# Side-chain swaps in a minibinder against a WYL domain-containing protein

Target, a WYL domain-containing protein: MEHEYSKREVCSPQIPQKELKFDDYFSTDIIHLKAIFPKSEKYRLIEEFGIDCYYVTDDGNLLFEWDFASYSNMQSWVFSFGDKVIVLEPLKLCKNRKQQAENIAKKETEYDI

Starting 76-residue minibinder: QNAIEEIVKALRRMLRRMERVRRRFAAKIERVAASGDPDSPRRVVRLLRRFRNLMRQMIRQLIRFLIRYLERYLRQ

Here is the predicted structure of the unmutated complex.
């Protein structure tokens, strides 16, 4: 306990090494999201993007395709659908979602939740 | 002074990104208009909506950056 507190006190207020950098904030290229939504989410998609944002798949689901300027905004929006959405592209988002789901499950088990 | 230079860099970078997007959509619209497709007016409207959406997203990015940058600068 004292060791960790003492370390913090000896380390004077650290100016973060990662300042707000222009290149980091605008470095993201335009991102193309390709994802499958259930038909129950149809009107939420249409309201925000219009009727041309998806194609109906053979099984009645919605293949959504849209360009985003911000990866973090796209990721947050996609995560708001929970497990209802299946991400096909970009691969980075597929992996992030899988990792986050595993982390959430681990934390809830660890803290008896 | 350094803050003004960073703001100018942000504006120039965003304008370059917006110009690239504009050129891409202009080319798509021209191809659709030249296709002879009876549905080309509806397809152009779809392209304009997608273009408008991307412009809106990039402006929001820029505004958020400028606000956060200035708030951090003023705390110093």
């Amino acid at each position: 306990m004292e060791h960790e507190y003492s370390k913090r006190e000896v380390c004077s207020p650290q100016i973060p090494q990662k300042e707000l950098k222009f290149d980091d904030y605008f470095s993201t290229d335009i991102i193309h999201l390709k994802a499958i939504f259930p038909k129950s989410e149809k009107y939420r998609l249409i309201e925000e993007f219009g009727i041309d944002c998806y194609y109906v798949t053979d099984d009645g689901n919605l293949l959504f395709e849209w360009d985003f300027a911000s990866y973090s905004n796209m990721q947050s929006w996609v995560f708001s659908f929970g497990d209802k959405v299946i991400v096909l592209e970009p691969l980075k988002l597929c992996k992030n979602r899988k990792q986050q789901a595993e982390n959430i499950a681990k934390k809830e088990t660890e803290y008896d939740i | 002074q350094n803050a003004i230079e960073e703001i100018v860099k942000a504006l120039r970078r965003m304008l370059r990104r917006m110009e690239r997007v504009r050129r891409r959509f202009a080319a798509k619209i021209e191809r659709v208009a030249a296709s002879g497709d009876p549905d080309s007016p509806r397809r152009v409207v779809r392209l304009l909506r997608r273009f408008r959406n991307l412009m809106r997203q990039m402006i929001r990015q820029l505004i958020r950056f400028l606000i956060r940058y200035l708030e951090r600068y003023l705390r110093q």

The binder's two helices covered a site with aromatic, backbone and acidic features. Binder A10, R13, M14, L62 and F65 gathered around an aromatic patch of target F22, Y25 and F26. Binder R50, N53, L54 and Q57 followed the target strand from E65 to F68, binder R17 hydrogen-bonded to nearby loop backbone, and binder R46 formed a salt bridge with target D52.

All structures, and every gain, loss or neutral effect, were computational estimates rather than measurements. Each mutant was made from, and compared with, the best design so far, called the incumbent. Swaps always refer to binder positions.

## 1. L54H, Q57H and Q61R

With L54H, Q57H and Q61R, the binder was predicted to underperform the starting design by a wide margin. L54 had rested against target I30, D67 and F68, while Q57 hydrogen-bonded to the backbone of target D67 and A69. Q61 had only grazed the target.

The mutant could not be placed reliably, so its contacts were unknown. Rigid, polar histidines may have matched neither leucine's hydrophobic fit nor glutamine's reach, but no swap was isolated. The starting design remained the incumbent.

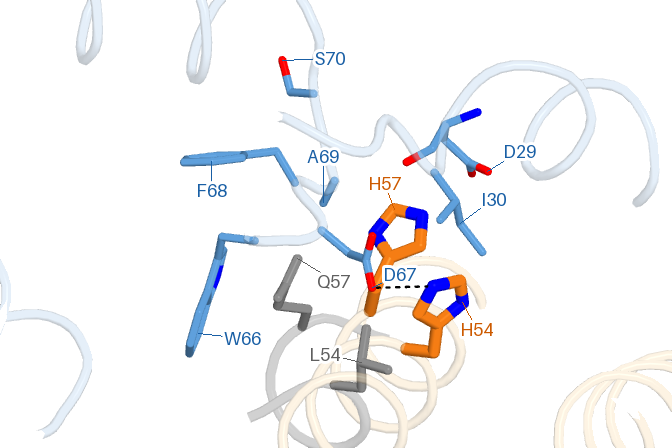
Q57H and L54H, with old side chains in gray, new ones in orange, and target residues including I30, D67, F68 and A69 in blue. These views use one predicted model apiece and draw its polar contacts as dashes; the text goes by what most predictions agree on, which may be fewer bonds.

## 2. N53Y and Q61I

Incorporating N53Y and Q61I reduced predicted affinity, and neither was kept. N53 had lain against target W66 and hydrogen-bonded to it, while Q61 sat loosely beside target Y25, F26, A69 and S70. No dependable binding mode emerged. Tyrosine may have been too bulky beside the tryptophan, or isoleucine, which branches close to the backbone, may have suited the helix poorly.

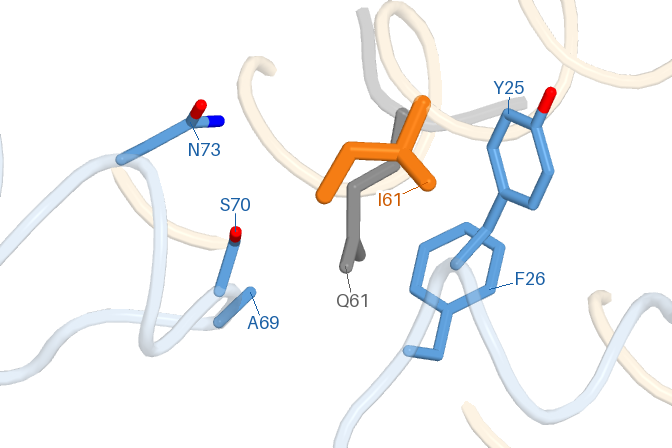
Q61I beside target Y25, F26, A69, S70 and N73.

## 3. R50K and L54I

The binder with R50K and L54I was a weaker predicted hit than the incumbent and was dropped. R50 had leaned on target W66 and hydrogen-bonded to the backbone of target D52 and E65. Although both swaps were conservative, the mutant's placement was uncertain. Lysine lacks arginine's flat, branched hydrogen-bonding group, and isoleucine differs from leucine in shape, so either could have loosened the fit along the strand.

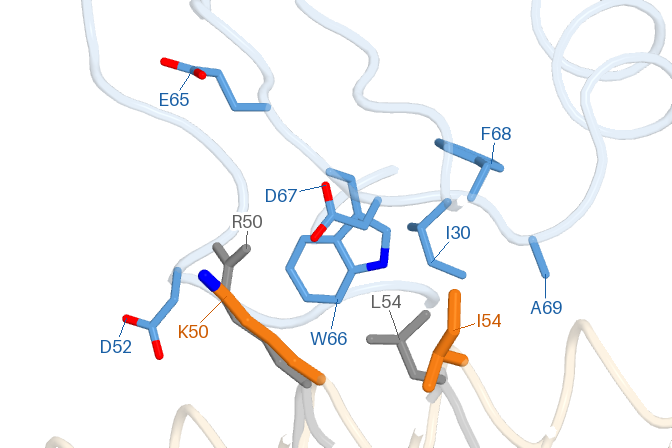
L54I and R50K with target I30, D52 and E65 through A69.

## 4. R17K and Q57G

The mutant carrying R17K and Q57G was predicted to fall far short of the incumbent and was discarded. Both original residues had bonded to target backbone, R17 at T28 and A69, and Q57 at D67 and A69. No trustworthy complex was obtained. Glycine removes the side-chain amide and tends to destabilize helices, while lysine bridges separate acceptors less readily than arginine. Both effects may have contributed.

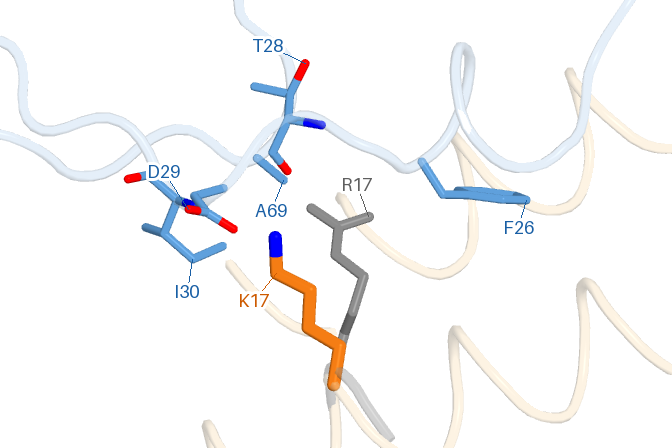
R17K near target F26, T28 and A69, with the mutant laid onto the earlier design's pose.

## 5. N2T, V8Q and N53S

Introducing N2T, V8Q and N53S boosted predicted affinity, and this mutant became the incumbent. Positions 2 and 8 had no lasting contact with the target before or after. S53 preserved asparagine's hydrogen bond and close fit to target W66, suggesting that a small polar residue sufficed.

Elsewhere, binder R17 settled against target A69, and binder R13 lost its bond to the backbone of target F26. The gain could not be assigned to one swap.

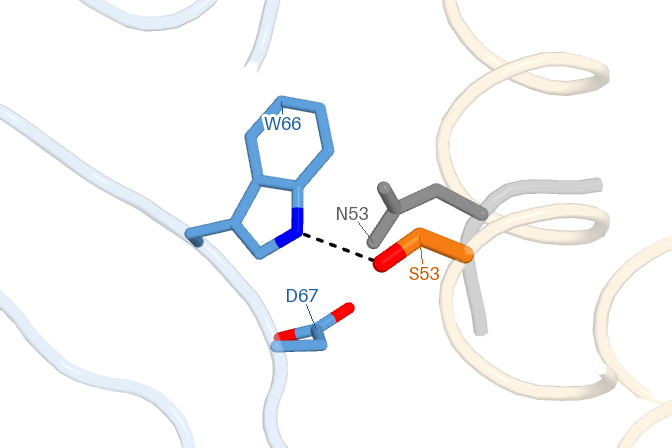
N53S beside target W66 and D67.

## 6. V45R, L48E and L66I

The binder with V45R, L48E and L66I was a stronger predicted hit, and all three swaps were carried forward. None of these second-helix positions steadily touched the target in either design.

Nearby, binder R42 gained contact with target Y55, and binder R46 bonded to the backbone of target C53 and E65. Binder R50 lost its bond to target E65, and binder R17 no longer pressed against target A69. The benefit may have been indirect, perhaps from charged residues stabilizing the helix surface.

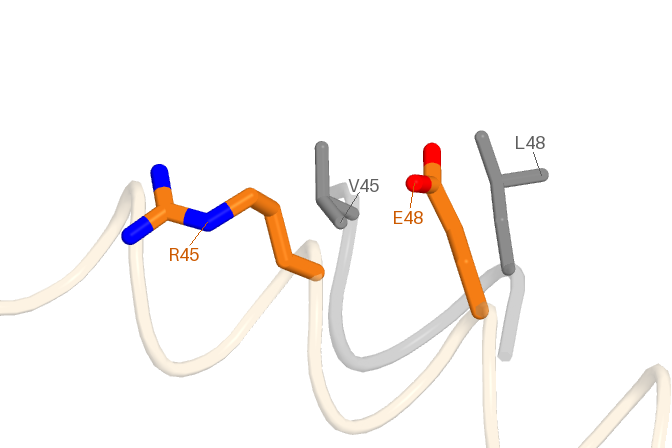
V45R and L48E, with no target residue close enough to be drawn.

## 7. R42T and Q76W

With R42T and Q76W, the binder was predicted to perform like the incumbent, which was retained. Threonine gave up R42's salt bridge to target D52 and its contact with target Y55, while the terminal tryptophan only brushed target I15. Binder F65 gained contact with target L20, and binder R46 lost its bond to target C53. The R42 contacts appeared dispensable, unless the gains had offset their loss.

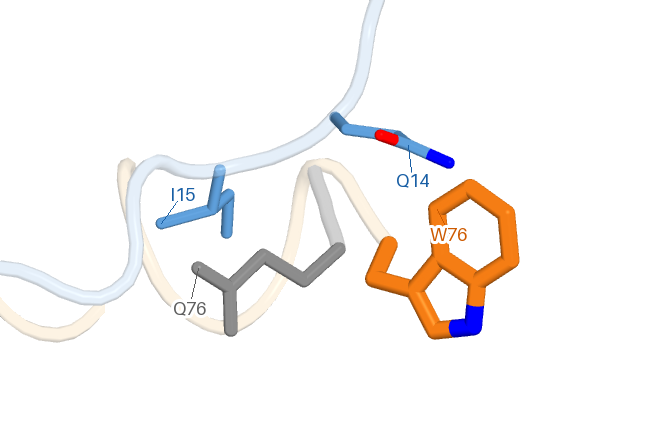
Q76W near target Q14 and I15, with the old binder laid onto the new pose.

## 8. A10F, R46M and L54Q

Incorporating A10F, R46M and L54Q sharply reduced predicted affinity, and the incumbent stood. A10 had sat against target F22, R46 had engaged target Y55 and the backbone of D52, C53 and E65, and L54 had nestled between target I30 and D67 through A69.

The mutant had no reliable placement. Crowding at position 10, lost hydrogen bonds at 46 and a polar amide in place of hydrophobic L54 were all plausible causes.

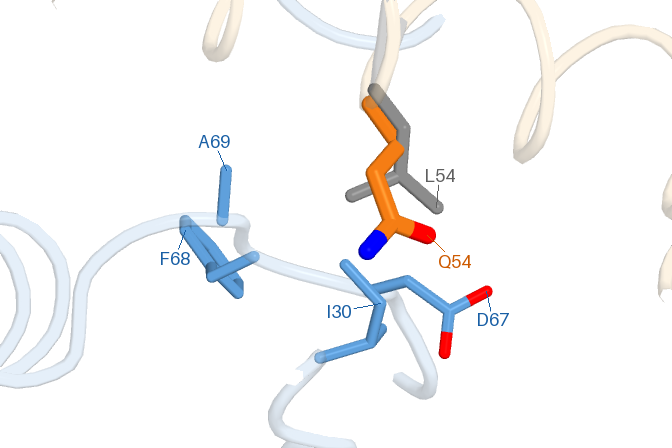
L54Q near target I30, D67, F68 and A69, with the mutant laid onto the earlier design's pose.

## 9. F25Y and Q61L

The binder with F25Y and Q61L was a stronger predicted hit and replaced the incumbent. Binder F25 had hardly reached target D67, whereas tyrosine, with its added hydroxyl, hydrogen-bonded to it. Q61 had by then been touching target F26; L61 instead fitted against target Y25, A69 and S70, placing a nonpolar side chain beside the aromatic patch.

Binder R17 and R50 gained bonds to the backbone of target Y25 and E65, respectively, and binder R20 met target T28. Salt bridges from binder R13 to target D23 and binder R42 to target D52 were lost. Either swap, or both, could have supplied the gain.

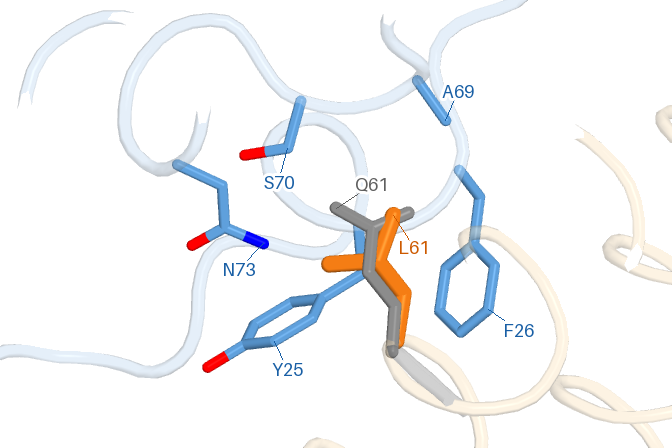
Q61L among target Y25, F26, A69, S70 and N73.

## 10. R16A and R24K

The mutant carrying R16A and R24K was predicted to perform about as well as the incumbent and was not adopted. Position 16 made no stable contact with either side chain. R24 had skimmed target T28 and I30, and K24 skimmed only T28. Although binder R72 lost contact with target L20, the result suggested that both replaced arginines were peripheral.

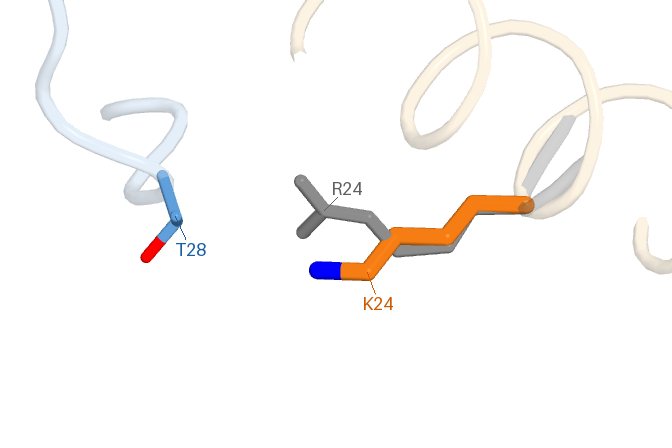
R24K near target T28, with the old binder laid onto the new pose.

## 11. R49Q and S53T

Introducing R49Q and S53T greatly lowered predicted affinity, and both were rejected. R49 had formed a salt bridge with target D52, whereas neutral Q49 lay against target W66. Binder R42 and R45 paired with D52 instead. T53 kept serine's interactions with target W66, but binder Q57 lost its bond to the backbone of target D67, and binder R20 left target T28.

Threonine's extra methyl may have disturbed the fit along the strand, though the contacts did not explain so large a drop.

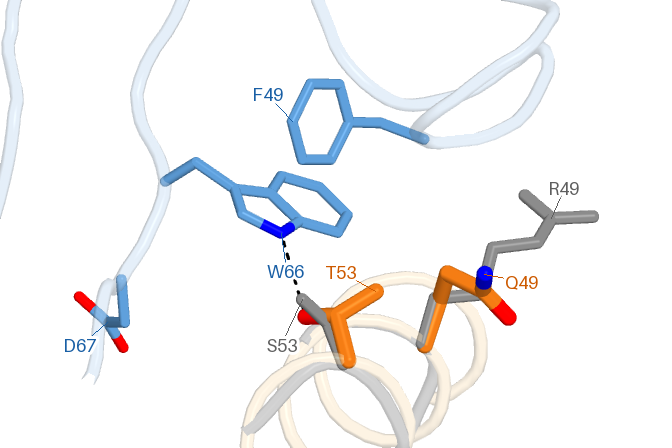
S53T and R49Q with target F49, W66 and D67, the old binder laid onto the new pose.

## 12. R46E and L62I

The binder with R46E and L62I was a comparable predicted hit, leaving the incumbent in place. E46 lost arginine's hydrogen bonds to target D52 and Y55 and put a negative charge beside that aspartate. I62 retained leucine's contact with target F26.

The binder shifted, losing some contact with target L20, F22 and Y25, while its R50 gained a salt bridge and backbone bond to target D52. This rearrangement may have compensated for the charge reversal.

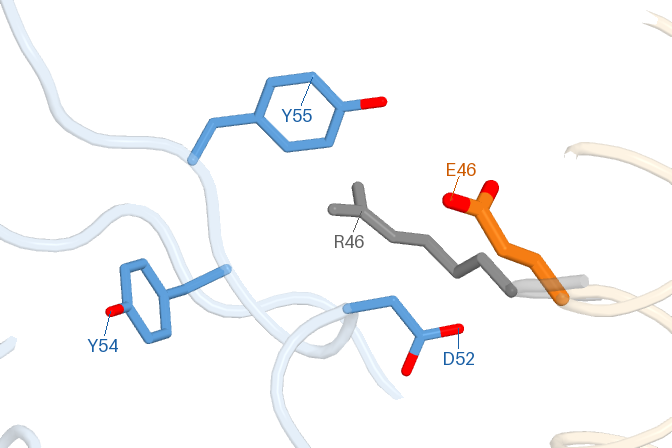
R46E beside target D52, Y54 and Y55.

## 13. R56L, L61V and R64F

With R56L, L61V and R64F, the binder was predicted to underperform the incumbent and was set aside. Position 56 stayed out of steady contact, and F64 touched target Y25 as arginine had. The shorter V61 contacted target Y25 and F26 but no longer reached A69 or S70. Binder R17 also lost interactions with target Y25 and S27.

Together with mutant 2, this suggested that leucine suited position 61 better than β-branched residues did, although accompanying swaps clouded both comparisons.

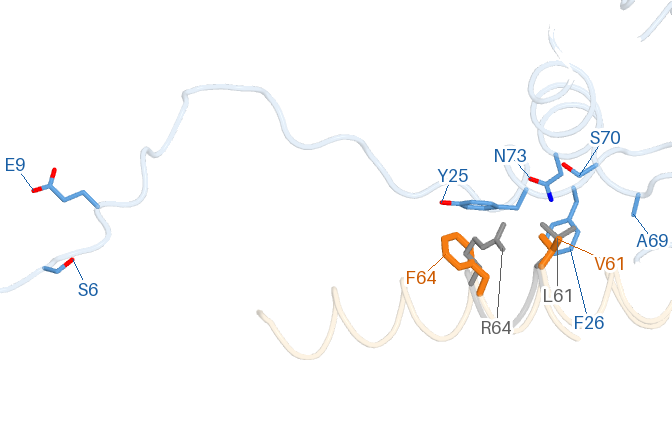
L61V and R64F with target residues including Y25, F26, A69 and S70.

## 14. A10I and R13E

Incorporating A10I and R13E reduced predicted affinity, and neither was retained. Position 10 switched from target F26 to F22, while E13 kept arginine's contact with F22. The binder moved, and its R17 traded bonds to the backbone of target Y25 and D29 for contact with target F22 and a salt bridge to D23. Added bulk or a negative charge near this acidic surface may have displaced the first helix.

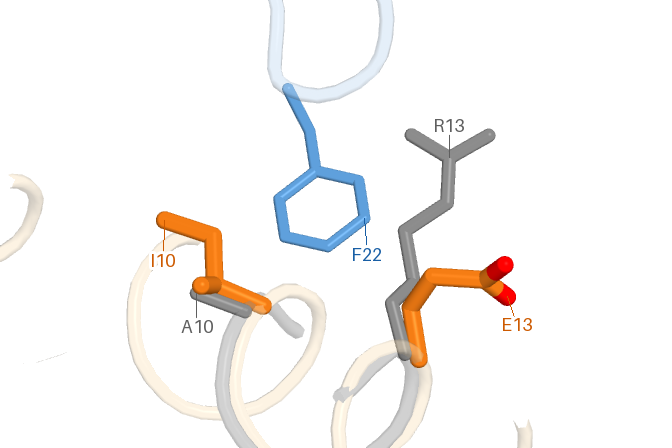
R13E and A10I beside target F22, with the old binder laid onto the new pose.

## 15. R20Q, Y25H and L54V

The binder with R20Q, Y25H and L54V was a weaker predicted hit, so the incumbent was kept. Q20 lost contact with target T28, and H25 lost tyrosine's hydrogen bond to target D67. V54 still touched target I30 and D67 but no longer reached F68 or A69. The pose changed, and binder R17 lost its bond to target Y25. Each replacement was shorter, so reduced reach was a plausible shared cause.

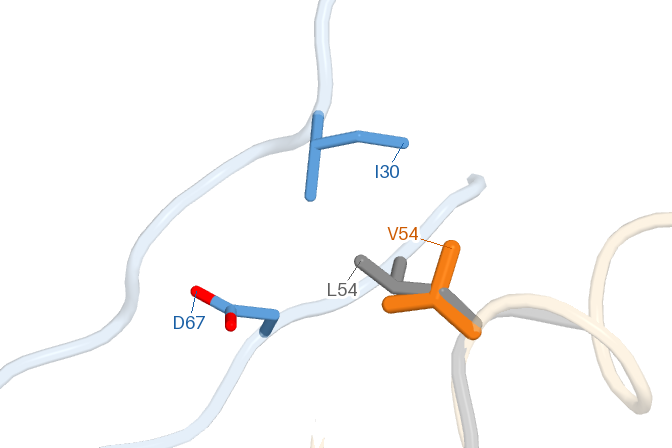
L54V near target I30 and D67, with the old binder laid onto the new pose.

## 16. V21A and R31E

The mutant carrying V21A and R31E was predicted to outperform the incumbent, and both swaps were kept. V21 had rested on target I30, which alanine only grazed, and position 31 had no steady contact in either form. The contacts did not explain the gain; alanine's preference for helices or altered charge balance within the binder may have helped.

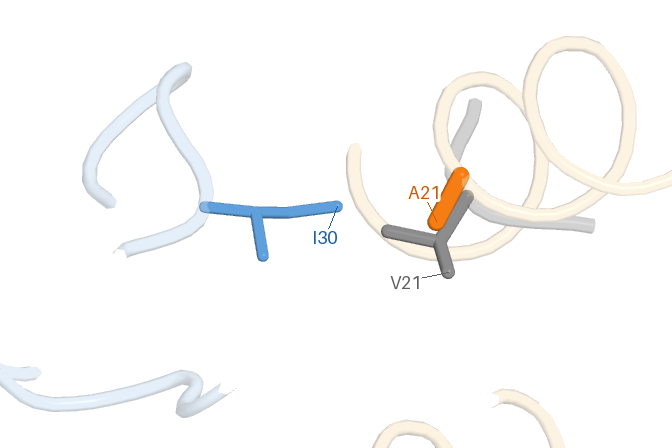
V21A beside target I30.

## The resulting design and the target's preferences

Mutant 16 was the best design overall and was predicted to be far better than the start, with a confidently modelled interface. It carried N2T, V8Q, V21A, F25Y, R31E, V45R, L48E, N53S, Q61L and L66I.

Final sequence: QTAIEEIQKALRRMLRRMERARRRYAAKIEEVAASGDPDSPRRVRRLERRFRSLMRQMIRLLIRFIIRYLERYLRQ

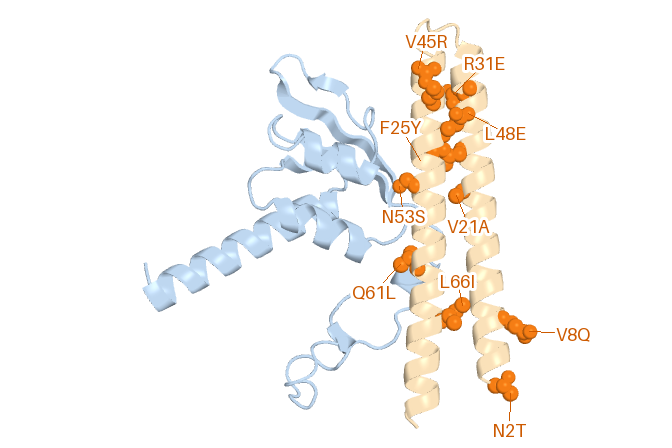
The final complex, with the target in pale blue, the binder in pale orange and side chains that differ from the start as orange spheres.

The predictions favored hydrophobic cover for target F22, Y25 and F26, supplied by binder A10, M14, L61, L62 and F65, with binder R68, Y69 and R72 extending onto target L20. They also favored leucine at 54, between target I30 and the strand, and long polar side chains that reached target backbone: arginine at 17 and 50 and glutamine at 57. A small serine at binder position 53 suited target W66, and tyrosine at binder position 25 offered a hydroxyl to target D67. Contacts around target D52 appeared more interchangeable.

Because swaps came in groups, these individual preferences remained inferences. On that basis, the predictions favored avoiding any replacement of binder L54, bulk at 10, large or β-branched residues at 53, β-branching at 61, and loss of the backbone hydrogen bonds made by R17 and Q57.